The starting design is a 64-residue minibinder that lays its first strand across the sheet of an LppA family lipoprotein from Nocardia. Its opening loop, second strand and helix supply further contacts.

Target: MTLREILGVGLIGVLLTLTGTACDLSGKDEMDEHHLARLEERLRSWPSLEDTARRITQAVDDIARAVTARVPDLHFEPSGKPTHGTCSGDFHRNRIGGVEKNVGALFAPGPIPDDVWPEVLADARRIAASYGVTQMELRVDKPGYHDVRFYDNTWNHLFLGHMEATSISGVTGCRVKSSTEPNPPVPPSGR

Starting binder: DSVQYRPYFLKDKDGKYLLAYEKEDGDNYSIIIEKGDKEYTKTVPKEEFTVDILIEFFEEVQNK

Backbone model:
Amino acid sequence: MTLREILGVGLIGVLLTLTGTACDLSGKDEMDEHHLARLEERLRSWPSLEDTARRITQAVDDIARAVTARVPDLHFEPSGKPTHGTCSGDFHRNRIGGVEKNVGALFAPGPIPDDVWPEVLADARRIAASYGVTQMELRVDKPGYHDVRFYDNTWNHLFLGHMEATSISGVTGCRVKSSTEPNPPVPPSGR
Amino acid sequence: DSVQYRPYFLKDKDGKYLLAYEKEDGDNYSIIIEKGDKEYTKTVPKEEFTVDILIEFFEEVQNK
């Protein structure tokens, strides 16, 4: 038995001090030119903004009709204006005119009763799925308060929720406006 | 900027419905209430969001 074996513990402590000046490896992927070009090709392959917004608006209207069919006292009216905005996530850097559209909301005074909510949710889920919006997040599910989001792999969203009033709304994923001018495939000139 | 938001309709003390926006803001939700000419914002981590936070913020704005 020698003192040499006891001293080995001291080396472990030194390794713990190396993190104090760690570079901010943000973890954000800087979009390189090839990645951006692939994202833009996906954008061109998806339906136009106008066609997507029409489908999302139709889904909102269909969900509202299904809600009223089960809760006749809820009379939906438009609230909030449609708006356009920059794309979310990696798509915000697109150079081909991609945008997102919030189609606005339908509003009805009053809640969905708790005993009716399971049937309303099932109807809304079925309707959303008929538009290809098949994924679901149930964020709030307690007496008097329900909030559900439906979404797909192209970031279209449908919202249904109630507190003191009921609202139904939707947002398109990133889409390119209808155009008769396809983006030219010409590489940029040397600047 | 982003239009990835959802509206909430909350009833004020006079029985009038007011519009609150909730939108994603990175790892947070930002809750925005317009009252009169002013805009009030509360930002909360997504994992801490509850309906009670939304209601409490709305009540705070009503008292301004």
């Amino acid at each position: 038995m020698t003192l040499r074996e006891i001293l080995g513990v001291g080396l472990i402590g030194v390794l713990l001090t190396l993190t104090g000046t760690a570079c901010d490896l943000s973890g954000k992927d800087e979009m390189d030119e090839h990645h951006l070009a692939r994202l833009e090709e996906r954008l061109r392959s998806w339906p136009s903004l106008e066609d997507t917004a029409r489908r999302i608006t139709q889904a909102v209207d269909d969900i509202a009709r299904a809600v009223t069919a089960r809760v006749p006292d809820l009379h939906f009216e438009p609230s909030g204006k449609p708006t356009h905005g920059t794309c979310s996530g990696d798509f915000h850097r697109n150079r081909i005119g991609g945008v997102e559209k919030n189609v606005g909301a339908l509003f009805a005074p009053g809640p969905i009763p708790d005993d009716v909510w399971p049937e309303v949710l099932a109807d809304a889920r079925r309707i959303a799925a008929s538009y290809g919006v098949t994924q679901m997040e149930l964020r709030v599910d307690k007496p008097g308060y329900h909030d559900v989001r439906f979404y797909d792999n192209t970031w279209n969203h449908l919202f249904l929720g109630h507190m003191e009033a009921t609202s139904i709304s939707g947002v398109t994923g990133c889409r390119v406006k209808s155009s008769t001018e396809p983006n030219p495939p010409v590489p940029p000139s040397g600047r | 900027d982003s239009v990835q938001y959802r509206p909430y309709f909350l009833k004020d003390k006079d029985g009038k419905y007011l519009l609150a926006y909730e939108k994603e803001d990175g790892d947070n939700y930002s809750i925005i209430i317009e009252k009169g000419d002013k805009e009030y914002t509360k930002t909360v981590p997504k994992e801490e969001f509850t309906v009670d936070i939304l209601i409490e913020f709305f009540e705070e704005v009503q008292n301004k």

All structures and binding effects here are computed, not measured. Each variant is made from and compared with the baseline, the best design so far. Residues named with numbers up to 64 are the binder's; the rest are the target's.

## Variant 1: Y5E

Binder Tyr5 rests against target Asn102 and makes a backbone hydrogen bond to it. Y5E likely makes a tighter binder than the start, and is kept. Glu5 only grazes Asn102, Phe159 and Val171, while binder Arg6 is no longer near the like charge of Arg149. That relief may help, but the contacts offer no clear explanation.

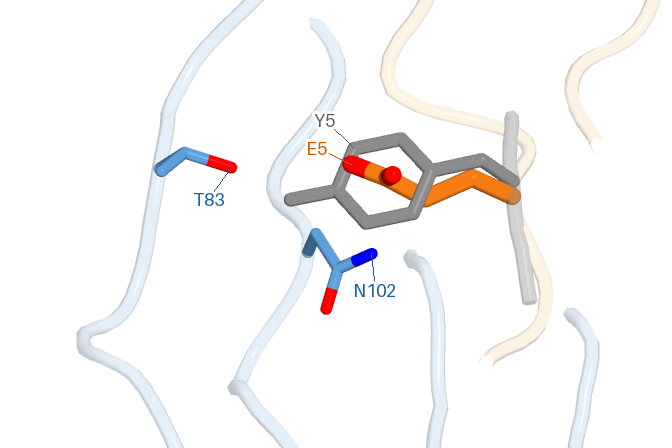
Y5E beside Thr83 and Asn102, with the old side chain gray, the new one orange and target residues blue. These views use one predicted model apiece and draw its polar contacts as dashes; the description keeps to bonds found in a majority of the models.

## Variant 2: R6H and Q62I

Binder Arg6 forms a salt bridge with Asp147, touches Phe159 and lies near Arg139; Gln62, in the helix, has no lasting target contact. Given both swaps, binding is expected to fall short of the baseline. His6 hydrogen-bonds to Asp147, and Ile62 stays off the interface. The lost charge pair is a plausible cost, though this variant cannot separate the swaps.

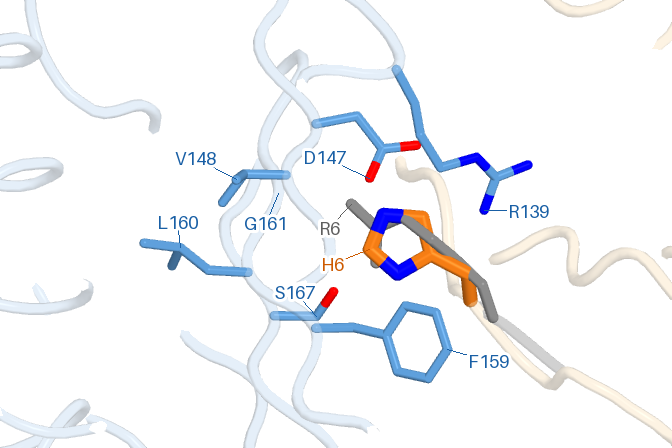
R6H among target Arg139, Asp147 and Phe159.

## Variant 3: V3L

Val3, in the binder's opening loop, nestles between target residues 83–85 and 100–102. Predicted binding by the V3L variant trails the baseline by a wide margin. No reliable bound arrangement emerges, suggesting that this niche has little room for a longer side chain.

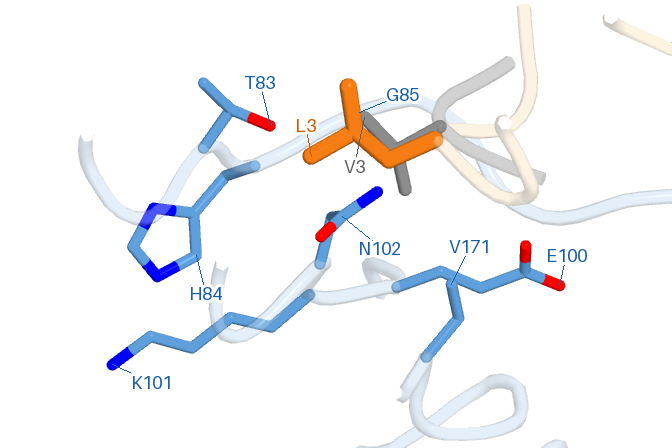
V3L laid onto the earlier pose, near target His84, Gly85 and Glu100.

## Variant 4: P7Y

Pro7, in the binder's first strand, touches Ala105 and makes a backbone hydrogen bond to Ser167. For P7Y, the model reports greatly improved binding, and the swap is kept. Tyr7 preserves both contacts, lies against Asn102 and Ser169, and hydrogen-bonds to Asn102. It probably covers surface that proline cannot reach, and its backbone should suit a strand better.

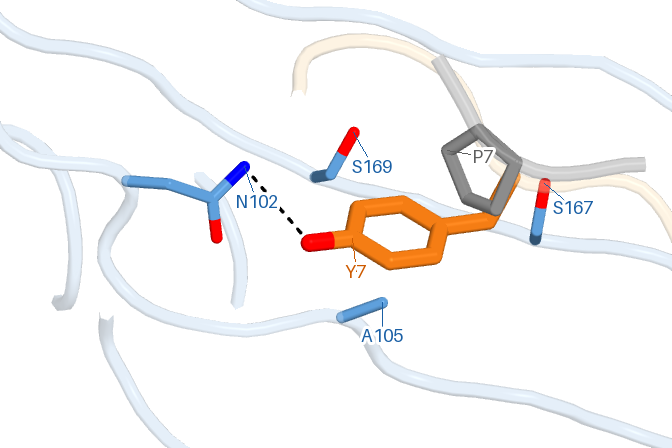
P7Y with target Asn102, Ala105, Ser167 and Ser169.

## Variant 5: V51P

Val51, in the binder's helix, sits against Val140, Lys142 and Tyr145. For V51P, the model expects binding to fall. Pro51 touches the same residues, so the contacts do not explain the loss; proline's constrained backbone may subtly alter how the helix sits.

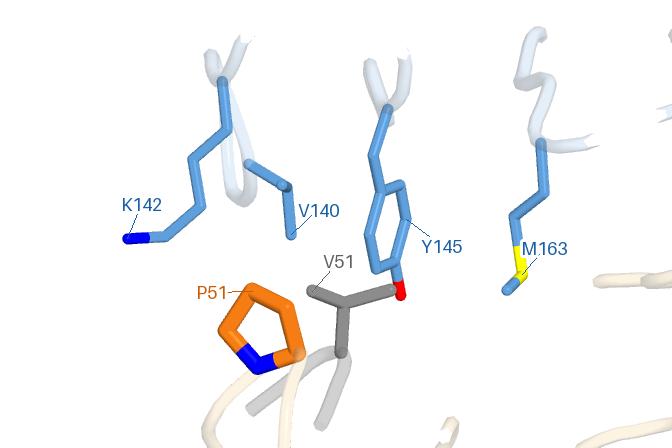
V51P against target Val140, Lys142 and Tyr145.

## Variant 6: Y17L

Tyr17, on the binder's second strand, covers Phe107, Pro109, Glu164 and Ala165. In predicted binding, Y17L is a large step backward. The model cannot place the binder with confidence. A flat aromatic ring probably complements this phenylalanine and proline surface better than leucine can.

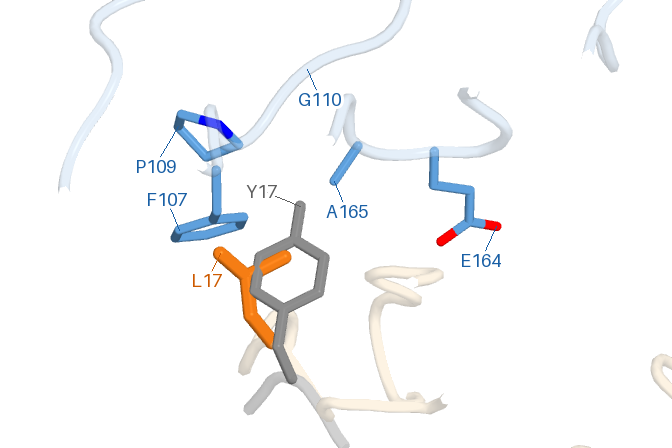
Y17L near target Phe107, Pro109, Glu164 and Ala165.

## Variant 7: D1N and Y29Q

Binder Asp1 hydrogen-bonds with Thr86, and Tyr29, on the third strand, leans on Arg139. D1N with Y29Q likely makes a much looser binder. Asn1 keeps only the backbone-to-backbone bond, Gln29 leaves the target, and binder Phe49 also loses Arg139. Uncovering that arginine may be costly, but neither swap can be blamed alone.

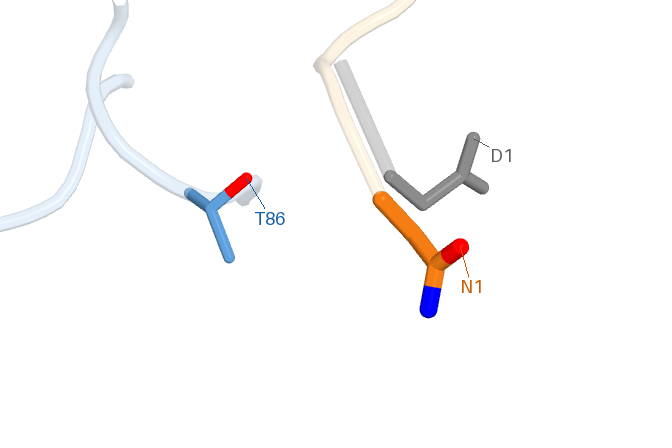
D1N beside target Thr86.

## Variant 8: Y8D

Tyr8, on the binder's first strand, hydrogen-bonds to Arg139 and Asp147 and rests on Met163. Given Y8D, binding is expected to fall far short of the baseline. No dependable placement is found. Aspartate presumably sacrifices the ring's contact with methionine and may be repelled by Asp147.

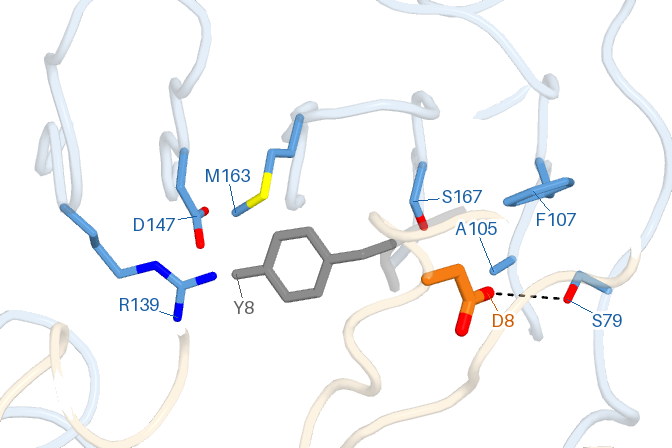
Y8D with target Arg139, Asp147 and Met163.

## Variant 9: Y17W and L19E

Binder Tyr17 covers the patch around Phe107, while its strand neighbour Leu19 has no persistent target contact. Computed binding by the double variant surpasses the baseline, and both swaps are kept. Trp17 covers the same residues, Glu19 brushes Ser79, and binder Phe9 gains Ala165. The broader ring may fit the patch better, although this comparison cannot divide the credit.

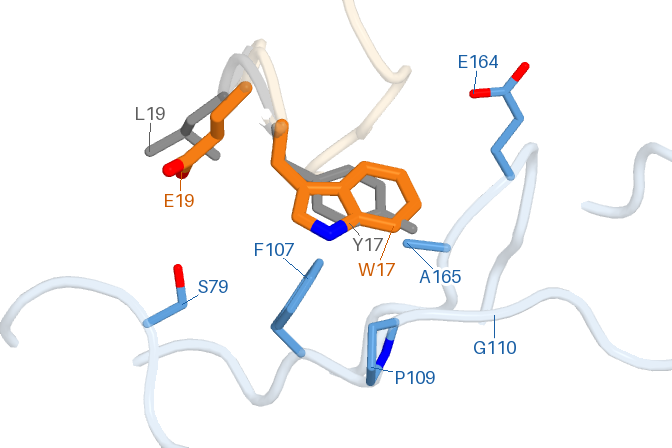
Y17W and L19E with target Ser79, Phe107, Pro109 and Glu164.

## Variant 10: D1H and Y8V

Binder Asp1 holds Thr86, while Tyr8 engages Arg139 and Met163. For D1H with Y8V, the model reports severely impaired binding. The binder shifts: His1 meets Ser88, Val8 moves to Phe107 and Ser167, and Arg6 loses a salt bridge with Glu137. As with Y8D, losing the tyrosine may unseat the strand, though D1H could contribute.

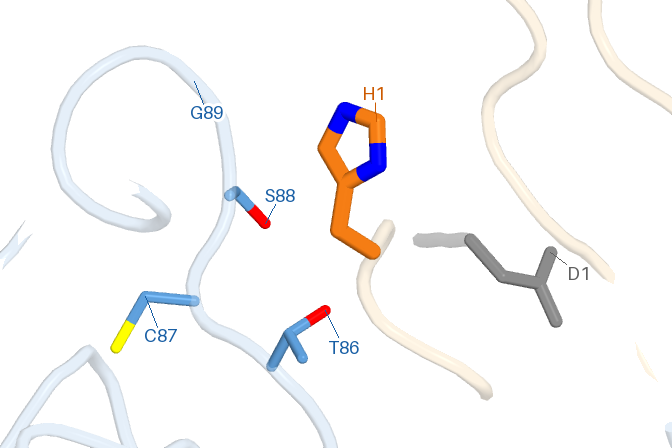
D1H near target Thr86 and Ser88, with the old binder laid onto the new pose.

## Variant 11: Y29F

Binder Tyr29 lies against target Arg139. For Y29F, the model expects binding to hold, and the baseline stays. Phe29 only skims the arginine, so the hydroxyl and the closer contact both appear dispensable.

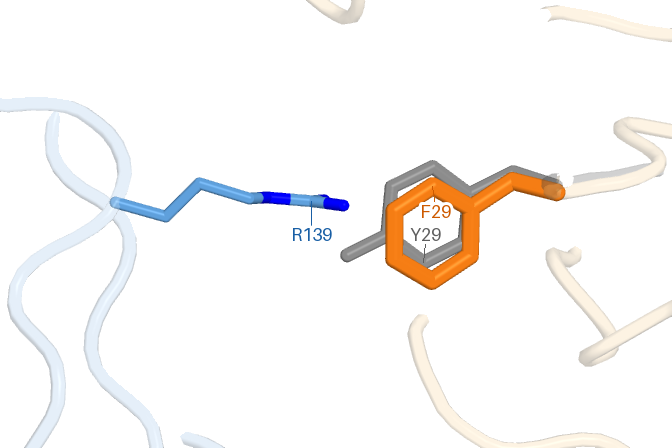
Y29F beside target Arg139.

## Variant 12: V51I

Binder Val51 contacts Val140, Lys142 and Tyr145. In modelled binding, V51I is neither a gain nor a loss, and is not kept. Ile51 trades Lys142 for Met163, apparently an even exchange on a surface that accepts either branched side chain.

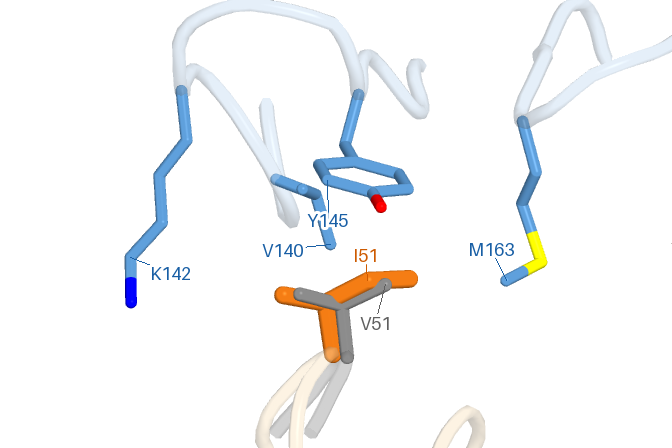
V51I among target Val140, Lys142, Tyr145 and Met163.

## Variant 13: R6H and E22P

Binder Arg6 forms salt bridges with Glu137 and Asp147, and Glu22, on the second strand, forms one with Arg139. R6H with E22P likely makes a far looser binder. His6 touches Phe159 and hydrogen-bonds to Ser167, while Pro22 loses the target. The missing charge pairs probably matter, and proline may also distort its strand.

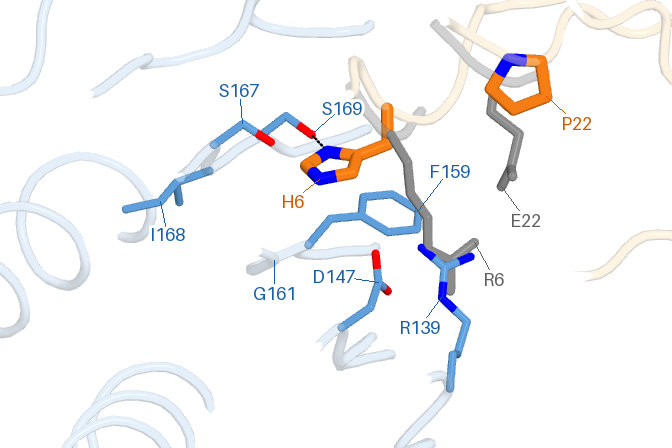
R6H and E22P with target Arg139, Asp147, Phe159 and Ser167.

## Variant 14: R6H

Here only binder Arg6, the partner of Glu137 and Asp147, changes. Given R6H, the variant is expected to bind less well than the baseline. His6 touches Arg139 and Phe159 and hydrogen-bonds to Asp147, but a short, mostly neutral side chain seems unable to replace the salt bridges. The larger loss in variant 13 suggests that E22P adds its own cost.

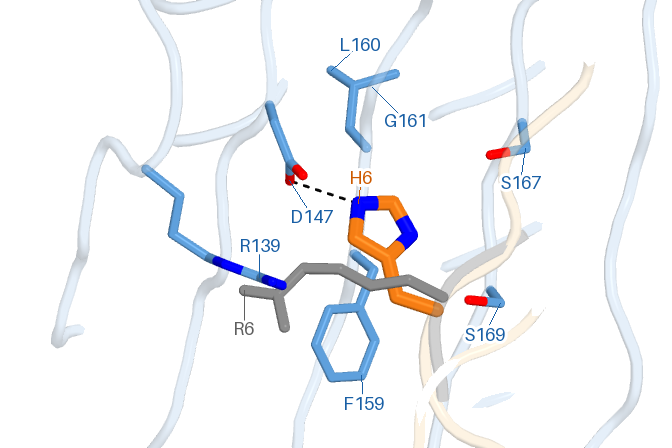
R6H near target Arg139, Asp147 and Phe159.

## Variant 15: L10Y and V51I

Binder Leu10, on the first strand, touches Met163 and Glu164; Val51 touches Val140, Lys142 and Tyr145. Predicted binding with both swaps resembles that of the baseline, which stays. Tyr10 scarcely reaches Met163, while Ile51 and binder Phe58 gain it and Ile55 loses it. Packing around the methionine seems merely redistributed.

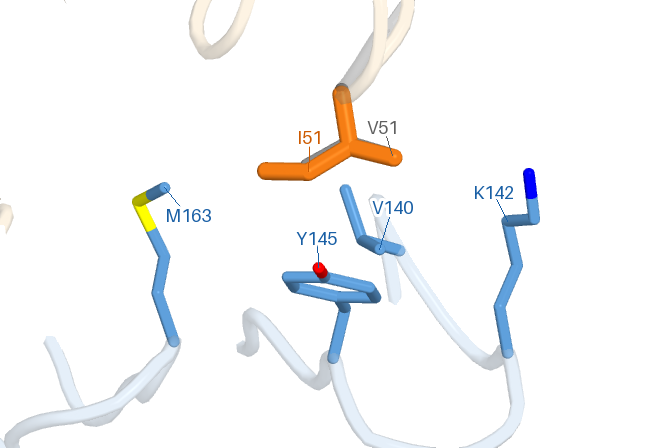
V51I with target Val140, Lys142, Tyr145 and Met163.

## Variant 16: R6H and W17Y

Binder Arg6 pairs with Glu137 and Asp147, and Trp17 covers the Phe107 patch. For R6H with W17Y, the model reports strongly impaired binding. His6 again lacks the salt bridges; Tyr17 keeps the patch and adds a hydrogen bond to the Glu164 backbone. The loss exceeds that of R6H alone, suggesting that tryptophan's breadth is worth more than this bond.

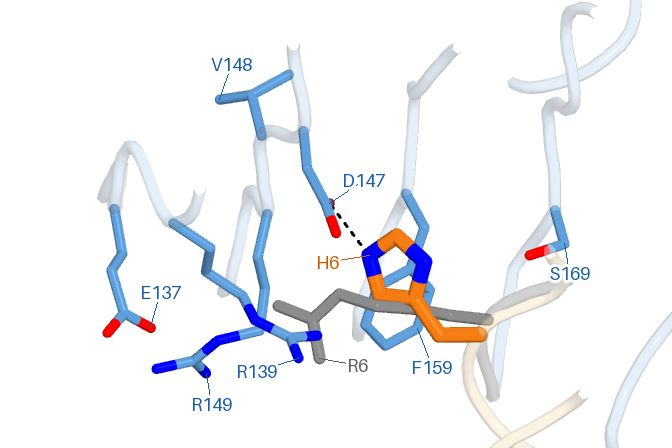
R6H among target Glu137, Arg139, Asp147 and Phe159.

## Variant 17: Q4T

Gln4, in the binder's opening loop, makes a backbone hydrogen bond to Asn102. For Q4T, the model expects binding to hold, and the baseline stays. Thr4 makes the same bond, which probably depends little on the side chain.

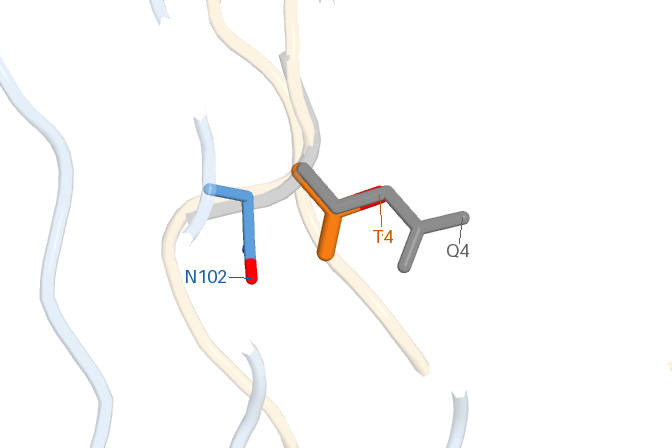
Q4T beside target Asn102.

## Variant 18: V3H

Binder Val3 fits against His84, Gly85, Glu100 and Val171. In predicted binding, V3H is a step backward. His3 gains a hydrogen bond to Glu100 but loses His84 and Gly85. As with leucine, a larger side chain seems to fit this niche poorly.

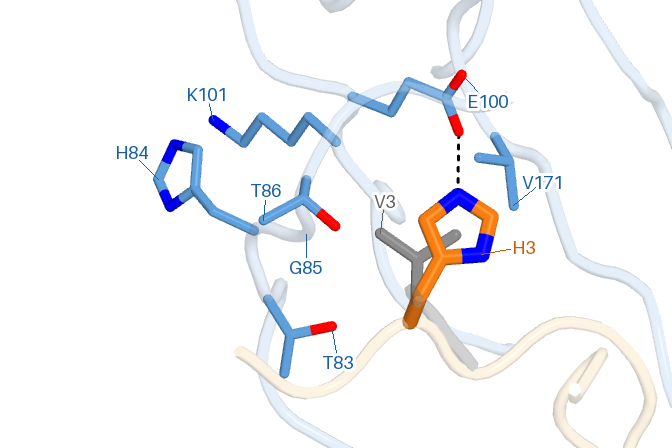
V3H among target His84, Gly85, Glu100 and Val171.

## What the target asks of a binder

The best design is variant 9, which carries Y5E, P7Y, Y17W and L19E. Its interface is modelled with confidence, and it is predicted to bind far better than the start.

Final binder: DSVQERYYFLKDKDGKWLEAYEKEDGDNYSIIIEKGDKEYTKTVPKEEFTVDILIEFFEEVQNK

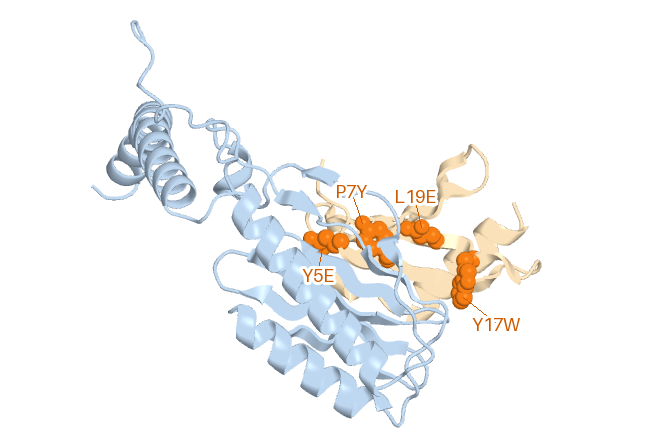
The final complex, with the target pale blue, the binder pale orange and side chains that differ from the start as orange spheres.

The predictions favor aromatic rings on the binder's strands: Tyr7 reaching target Asn102 and Ser169, Tyr8 against Arg139 and Met163, and Trp17 over Phe107 and Pro109. They also favor complementary charges, with Arg6 meeting target Glu137 and Asp147, and Glu22 meeting Arg139. Binder position 3 does best with compact valine, position 51 accepts valine or isoleucine, and position 5 prefers glutamate to tyrosine for unclear reasons. Threonine at 4 and phenylalanine at 29 are tolerated.

The predictions disfavor enlarging Val3, removing the ring at 8 or 17, replacing Arg6 with histidine, and placing proline at 7, 22 or 51.